Student: The target is HIT domain-containing protein: MCVFCNKINFILENELAGAFYDTSPVNKGHMLIIPKKHKVDYFDLSIEEKIAIDKLLQEGKQLLDEKYQPDAYNIGANCGVDAGQSILHCHIHLIPRYHGDMLEPKGGVRGVIPSKHAY

The starting binder is: NRVLTARELRRQLVAWLRRNGYGALARQVPARIPRKYQDMLQQILEQLQMTDSASTKRRLVRWARSVIARARQ

Folding the sequences together gives this model.
Amino acid sequence: MCVFCNKINFILENELAGAFYDTSPVNKGHMLIIPKKHKVDYFDLSIEEKIAIDKLLQEGKQLLDEKYQPDAYNIGANCGVDAGQSILHCHIHLIPRYHGDMLEPKGGVRGVIPSKHAY
Amino acid sequence: NRVLTARELRRQLVAWLRRNGYGALARQVPARIPRKYQDMLQQILEQLQMTDSASTKRRLVRWARSVIARARQ
């Protein structure tokens, strides 16, 4: 049974997508944006669903800017088990970043393979 | 859908793979799927049964192959 298909209290929502806070956040305000229809990953989304998700990414950033004033953001998705996807319902991470949350932040999403983060 | 037992999961997964032309992969599914991999294989099976997208099915089968390979180690 898909945990994201069950009742979710979205904090932001539109016709095709919803957003809510991650219960295991990387940083304060870590948000997940998902299609309402069960799509397995980003590559399963229709163009309309991608647009709806992008609108919630913009709204989510605005909300997080107002509430937490983060210094930066990472956006990403895990597409497949070998990329660490544990729930097969597409979810896009919006991760607020704060000055000092990492000693050497240069590299960003390269850190999905920790030995490759620095360059 | 309800959580399948390991035996039910294996039986349904093997049946789906054979029926859909993945007989070689079906033969690689271990007789007892380790608990660690049962949830992911059940999610994959549910999606294989639900999707009408050929490209999504191919990705799901590729992911199943990876999990089955780990389950055999």
């Amino acid at each position: 049974m898909c945990v994201f298909c069950n009742k979710i209290n979205f904090i932001l929502e539109n016709e095709l997508a919803g957003a809510f806070y991650d219960t295991s956040p990387v940083n304060k305000g870590h948000m997940l944006i998902i299609p309402k229809k069960h799509k397995v990953d980003y590559f399963d989304l229709s163009i309309e669903e991608k647009i709806a998700i992008d609108k919630l990414l913009q709204e989510g950033k605005q909300l997080l800017d107002e509430k937490y004033q983060p210094d930066a953001y990472n956006i990403g998705a895990n597409c497949g088990v070998d990329a660490g996807q544990s729930i097969l319902h597409c979810h896009i991470h919006l991760i607020p970043r704060y000055h000092g949350d990492m000693l050497e932040p240069k590299g960003g999403v390269r850190g999905v393979i920790p030995s490759k983060h620095a360059y | 859908n309800r959580v399948l037992t390991a035996r039910e999961l294996r039986r349904q997964l093997v049946a789906w793979l054979r029926r859909n032309g993945y007989g070689a992969l079906a033969r690689q599914v271990p007789a007892r799927i380790p608990r660690k991999y049962q949830d992911m294989l059940q999610q994959i099976l549910e999606q294989l049964q639900m999707t009408d997208s050929a490209s999504t099915k191919r990705r799901l089968v590729r992911w199943a192959r990876s999990v089955i390979a780990r389950a055999r180690q």

Tutor: All structures and binding outcomes here are computer predictions, not measurements.

Student: Would p.Glu46Arg + p.Leu60Phe be a step backward for this binder?

Tutor: Yes, predicted binding worsens sharply. Originally, Glu46 in helix 3 grazes target Met1, and Leu60 in helix 4 grazes target Val40 and Leu88. The mutant cannot be placed reliably, so crowding by the phenyl ring is only a guess.

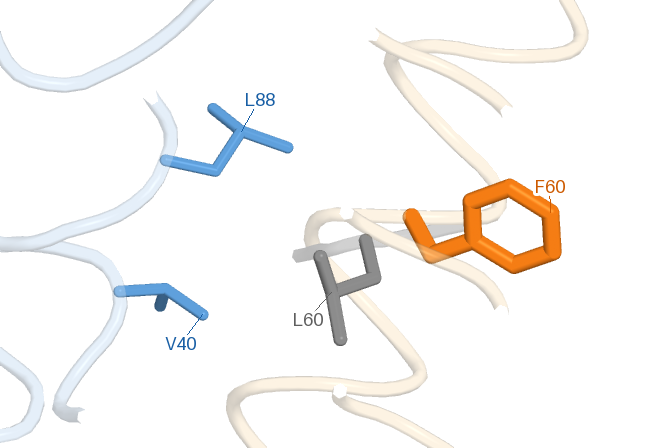
p.Leu60Phe overlaid on the earlier pose near target Val40 and Leu88, with the old side chain gray, the new one orange and target residues blue. Each close-up shows one of several predicted models, with close polar atoms joined by dashes; a bond that most other predictions lack is treated as absent in the text.

Student: Does p.Gln43Glu + p.Trp63Gln reduce binding?

Tutor: Yes, greatly, in the prediction. Gln43 hydrogen-bonds to the backbone of target Ser86 and Leu88, while Trp63 lies against target Val40, Asp41, Gly80, Val81 and Leu88. The mutant's position is uncertain. Glutamate lacks glutamine's hydrogen-bond donor, which may matter, but either substitution could be responsible.

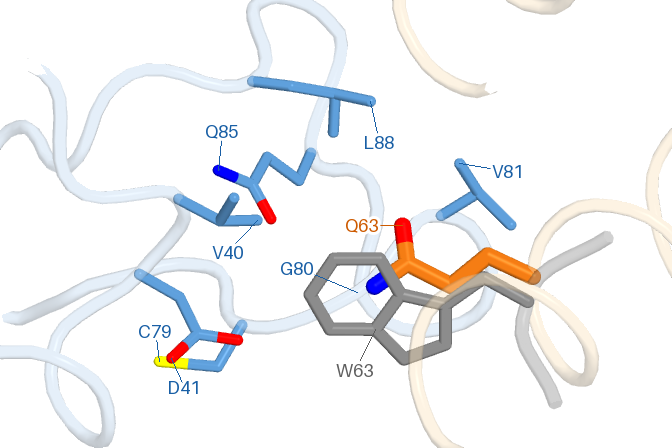
p.Trp63Gln near target Val40, Val81 and Leu88.

Student: Does p.Gln47Tyr + p.Thr56Val hold the target more firmly than the starting design?

Tutor: No, less firmly, as modelled. Gln47 hydrogen-bonds to target His38, and Thr56 to target Asp44. No dependable pose emerges, though valine lacks the hydroxyl for that bond and tyrosine may be too bulky.

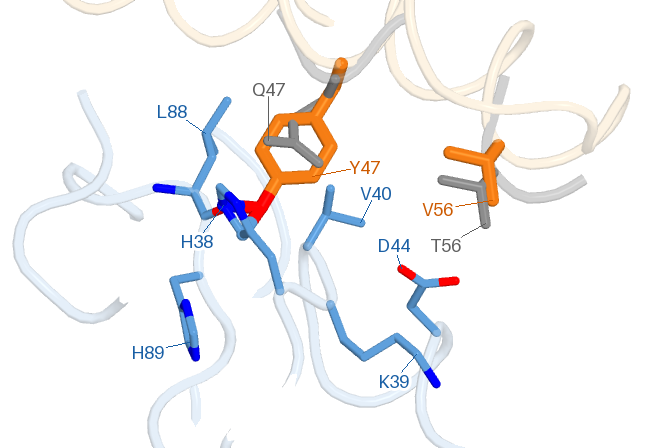
p.Gln47Tyr + p.Thr56Val near target His38, Val40 and Asp44.

Student: What happens with p.Gln49Arg + p.Arg70Lys?

Tutor: Predicted binding improves, making this the best design so far. Position 49 has no lasting target contact either way, and Lys70 gives up arginine's salt bridge to target Asp82. Binder Ile44 newly meets target Leu88, but the contacts don't clearly explain the gain.

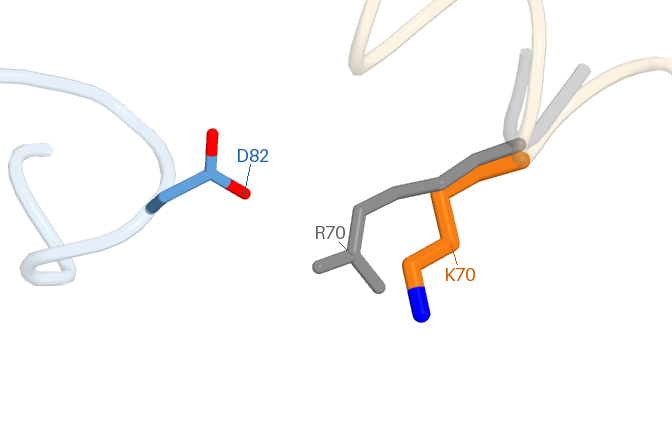
p.Arg70Lys beside target Asp82.

Student: Would adding p.Gln47Ser + p.Trp63Asp be a step backward?

Tutor: No, a predicted step forward, and both are kept. Ser47 preserves the hydrogen bond to target His38. Asp63 gives up most of tryptophan's broad contact but hydrogen-bonds to the backbone of target Val81, and binder Leu60 now rests against target Val40. Smaller side chains may let the helices settle better, though neither earns the credit alone.

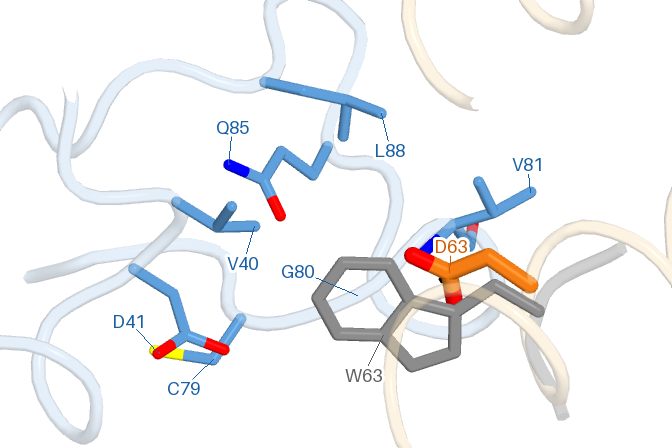
p.Trp63Asp near target Gly80 and Val81.

Student: Does p.Met40His + p.Leu60Phe reduce binding?

Tutor: Yes, computed binding falls steeply, and the pose is unresolved. Binder Met40 nestles against target Val81, Ser86 and Leu88. A rigid, polar histidine may suit that largely greasy patch poorly, but Phe60 is also a suspect.

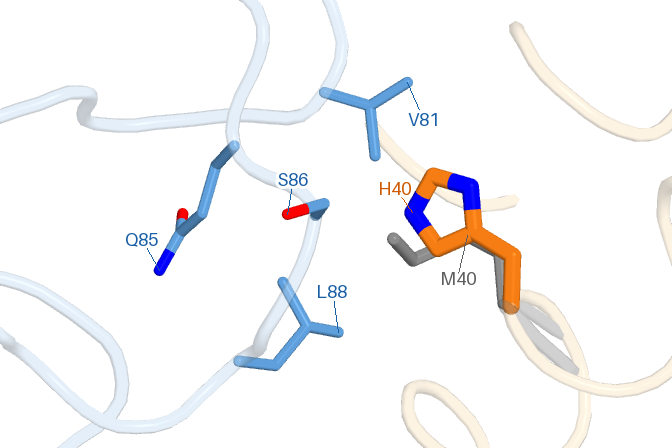
p.Met40His overlaid on the earlier pose near target Val81, Ser86 and Leu88.

Student: Does p.Met50Leu + p.Arg59Gln bind more firmly than the best design so far?

Tutor: No, it is expected to bind far less firmly. Met50 leans on target His38, and Arg59 forms a salt bridge with target Asp41. The new contacts are unclear, but neutral glutamine cannot supply that charge pairing.

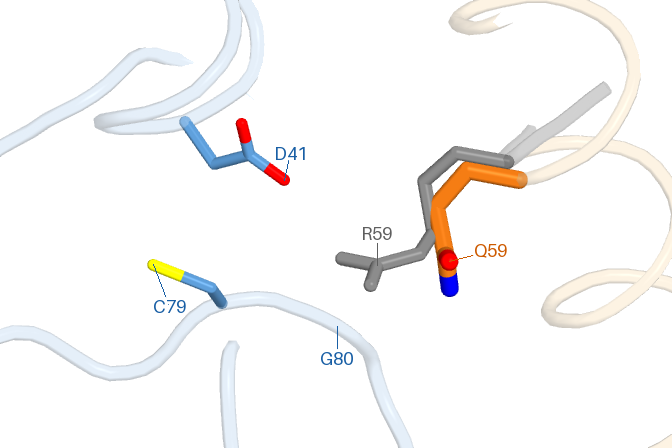
p.Arg59Gln near target Asp41.

Student: What happens when the binder carries p.Gln43Ser + p.Glu46Pro?

Tutor: Binding probably deteriorates severely, with no trustworthy pose. Serine may be too short for Gln43's bonds to the target backbone. Glu46, by now hydrogen-bonded to the backbone of target Met1, becomes a proline that could also distort helix 3.

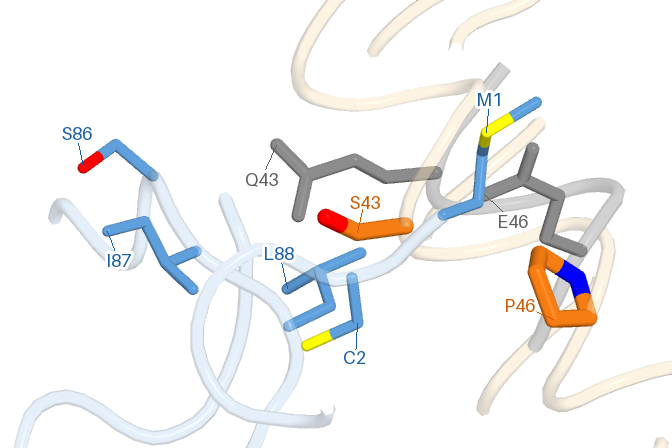
p.Gln43Ser + p.Glu46Pro near target Met1, Ser86 and Leu88.

Student: Would p.Ser47Thr + p.Thr56Ser be a step backward?

Tutor: Yes, modelled binding worsens. Thr47 touches target Val40 but loses the hydrogen bond to target His38. Ser56 still bonds to target Asp44, yet no longer sits against target Val40. Adding one methyl group and removing another each seem to cost a contact.

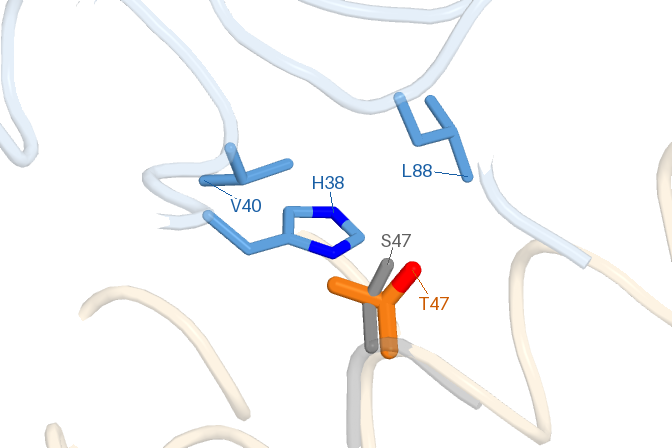
p.Ser47Thr near target His38 and Val40.

Student: Does p.Met40Ile + p.Leu60Phe reduce binding?

Tutor: Yes, the predicted loss is large, and the binder's placement is doubtful. Branched isoleucine may not follow target Val81, Ser86 and Leu88 as flexible methionine does. However, every mutant with Phe60 has fared badly, so the ring beside target Val40 could be enough.

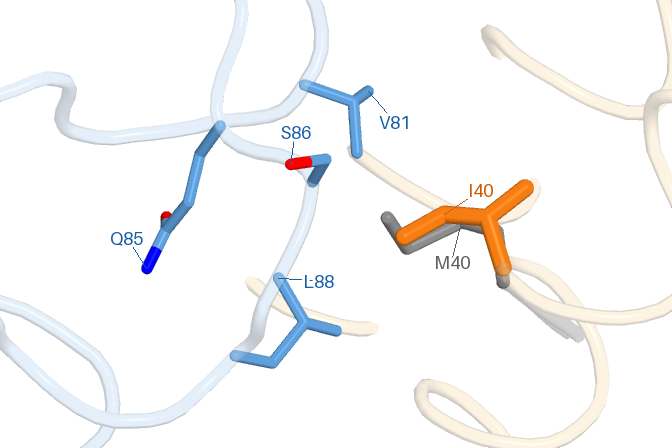
p.Met40Ile near target Val81, Ser86 and Leu88.

Student: Is the target held more firmly with p.Ile44Val + p.Arg59Tyr?

Tutor: No, much less firmly, by prediction. Valine shortens the side chain touching target Leu88, and tyrosine removes the charge facing target Asp41. Without a credible pose, both explanations remain tentative.

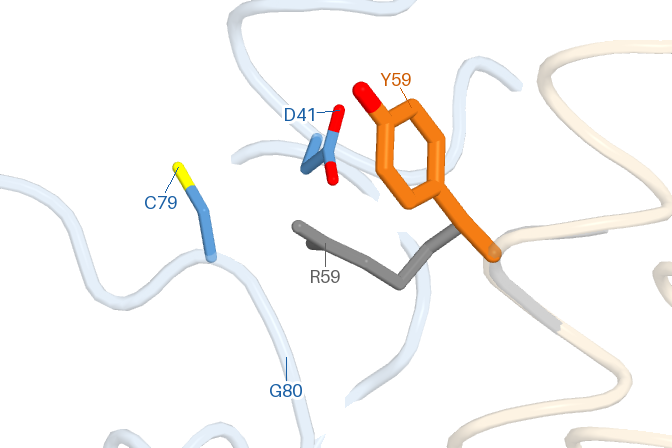
p.Arg59Tyr overlaid on the earlier pose near target Asp41.

Student: What happens with p.Met50Arg + p.Leu60Gly?

Tutor: Binding probably deteriorates greatly. Arg50 adds a hydrogen bond to target His38, and binder Arg59 gains a salt bridge to target Asp44. But Ser47 loses its bond to target His38, and both Gly60 and Thr56 are out of contact with target Val40. Glycine may leave a cavity and loosen helix 4.

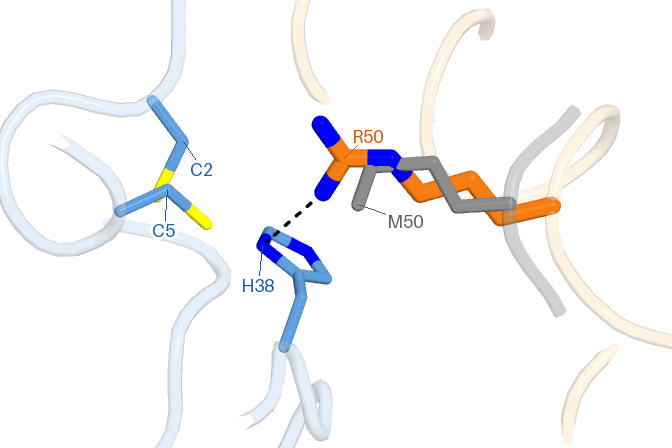
p.Met50Arg near target His38, Cys2 and Cys5.

Student: Would p.Ile44Leu + p.Val67Tyr be a step backward?

Tutor: Yes, a large one in the prediction. Leu44 still meets target Leu88, and Tyr67 still meets target Val81. However, binder Ser66 loses its hydrogen bond to target Asp82, and binder Asp63 now lies near that same negative charge. The altered shapes may shift helix 4.

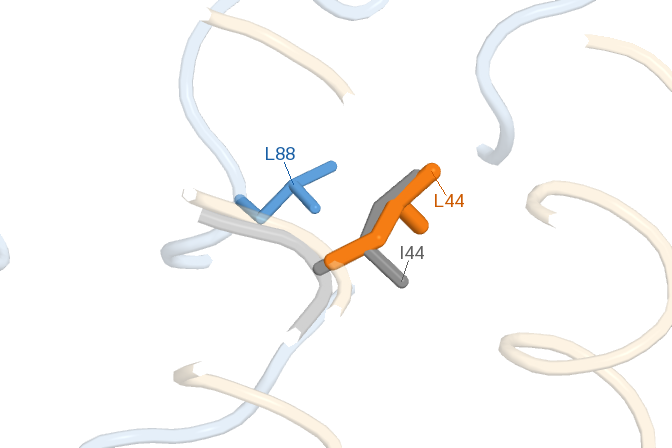
p.Ile44Leu beside target Leu88.

Student: Does p.Arg59Gly + p.Asp63Val reduce binding?

Tutor: Yes, drastically, as computed, leaving the pose uncertain. Neither new side chain can make its predecessor's polar link: Arg59's salt bridge to target Asp41, or Asp63's hydrogen bond to the backbone of target Val81.

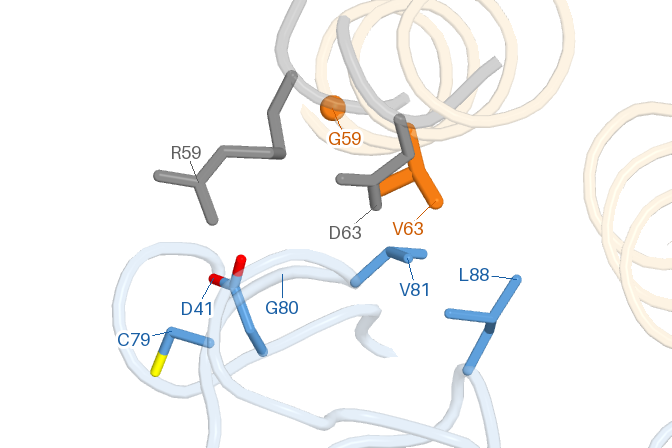
p.Arg59Gly + p.Asp63Val near target Asp41 and Val81.

Student: Does p.Tyr37His + p.Ser53Asp bind more firmly than the best design so far?

Tutor: Yes, more firmly in the model, so both are carried forward. Position 37 in helix 3 has no stable target contact before or after. Asp53, in the loop between helices 3 and 4, approaches target Asp44, which would normally repel it. Binder Arg59 gains contact with target Phe43, but the improvement is largely unexplained.

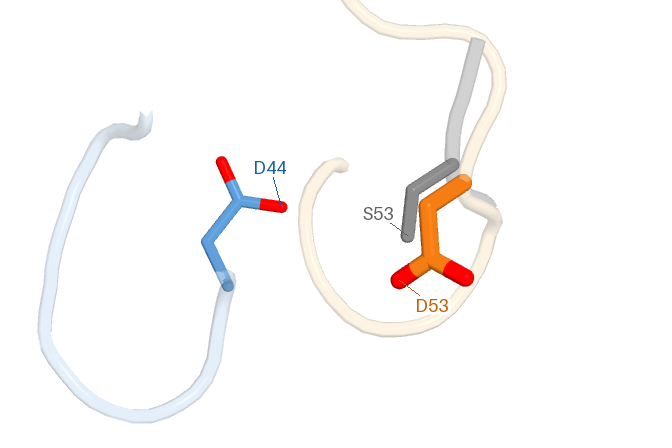
p.Ser53Asp near target Asp44.

Student: What happens with p.Gln43Trp + p.Val67Met?

Tutor: Binding probably deteriorates sharply. Trp43 touches target Met1, Cys2, Ile87 and Leu88 but forfeits glutamine's backbone hydrogen bonds, and binder Ser47 loses its bond to target His38. Met67 stays against target Val81. Broader contact apparently doesn't replace well-placed hydrogen bonds.

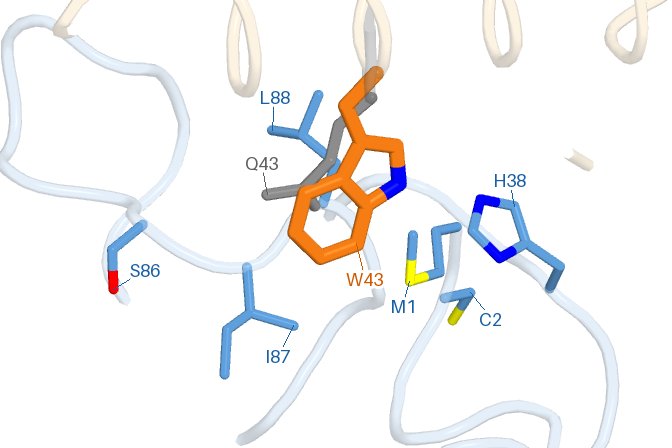
p.Gln43Trp near target Met1, Cys2, Ile87 and Leu88.

Student: Would p.Val3Met + p.Lys70His be a step backward?

Tutor: Yes, predicted binding worsens. Met3, in the binder's opening loop, touches target Met1 as valine did, and binder Glu46 gains contact there too. His70 loses lysine's faint contact with target Val81 and Asp82. Less positive charge near that aspartate might matter, but the contacts settle little.

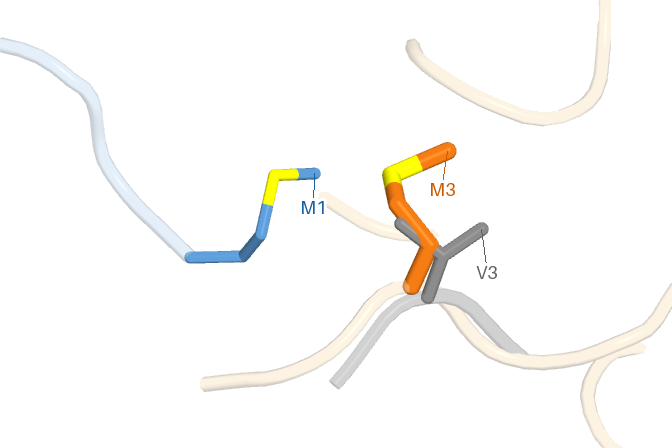
p.Val3Met beside target Met1.

Student: Which design is best overall?

Tutor: The one carrying p.Tyr37His + p.Gln47Ser + p.Gln49Arg + p.Ser53Asp + p.Trp63Asp + p.Arg70Lys. It is predicted to bind far better than the starting design, with a confidently modelled interface. Its sequence is: NRVLTARELRRQLVAWLRRNGYGALARQVPARIPRKHQDMLQQILESLRMTDDASTKRRLVRDARSVIAKARQ

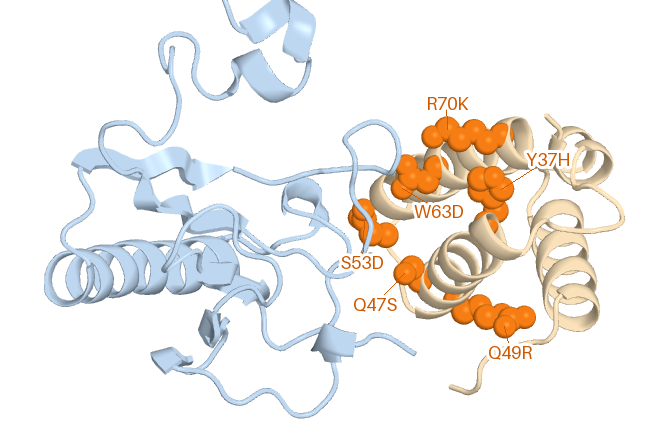
The final complex, with the target pale blue, the binder pale orange and side chains that differ from the start as orange spheres.

Student: So what does this target want from a binder?

Tutor: The predictions favor moderately sized hydrophobic side chains on helices 3 and 4: Met40, Ile44, Leu60 and Val67, covering target Val40, Val81 and Leu88, with Met50 against target His38.

Around these, they favor precisely placed polar groups. Gln43 and Asp63 bond to the target's backbone, while the hydroxyls of Ser47, Thr56 and Ser66 reach target His38, Asp44 and Asp82, respectively. Arg59 supplies a positive charge for target Asp41. Neither a large aromatic at 63 nor a salt bridge from 70 appears necessary.

They disfavor replacing Gln43 or Arg59, putting phenylalanine or glycine at 60, enlarging Val67 and placing proline in helix 3. Since the substitutions all come in pairs, these preferences are inferences about each position.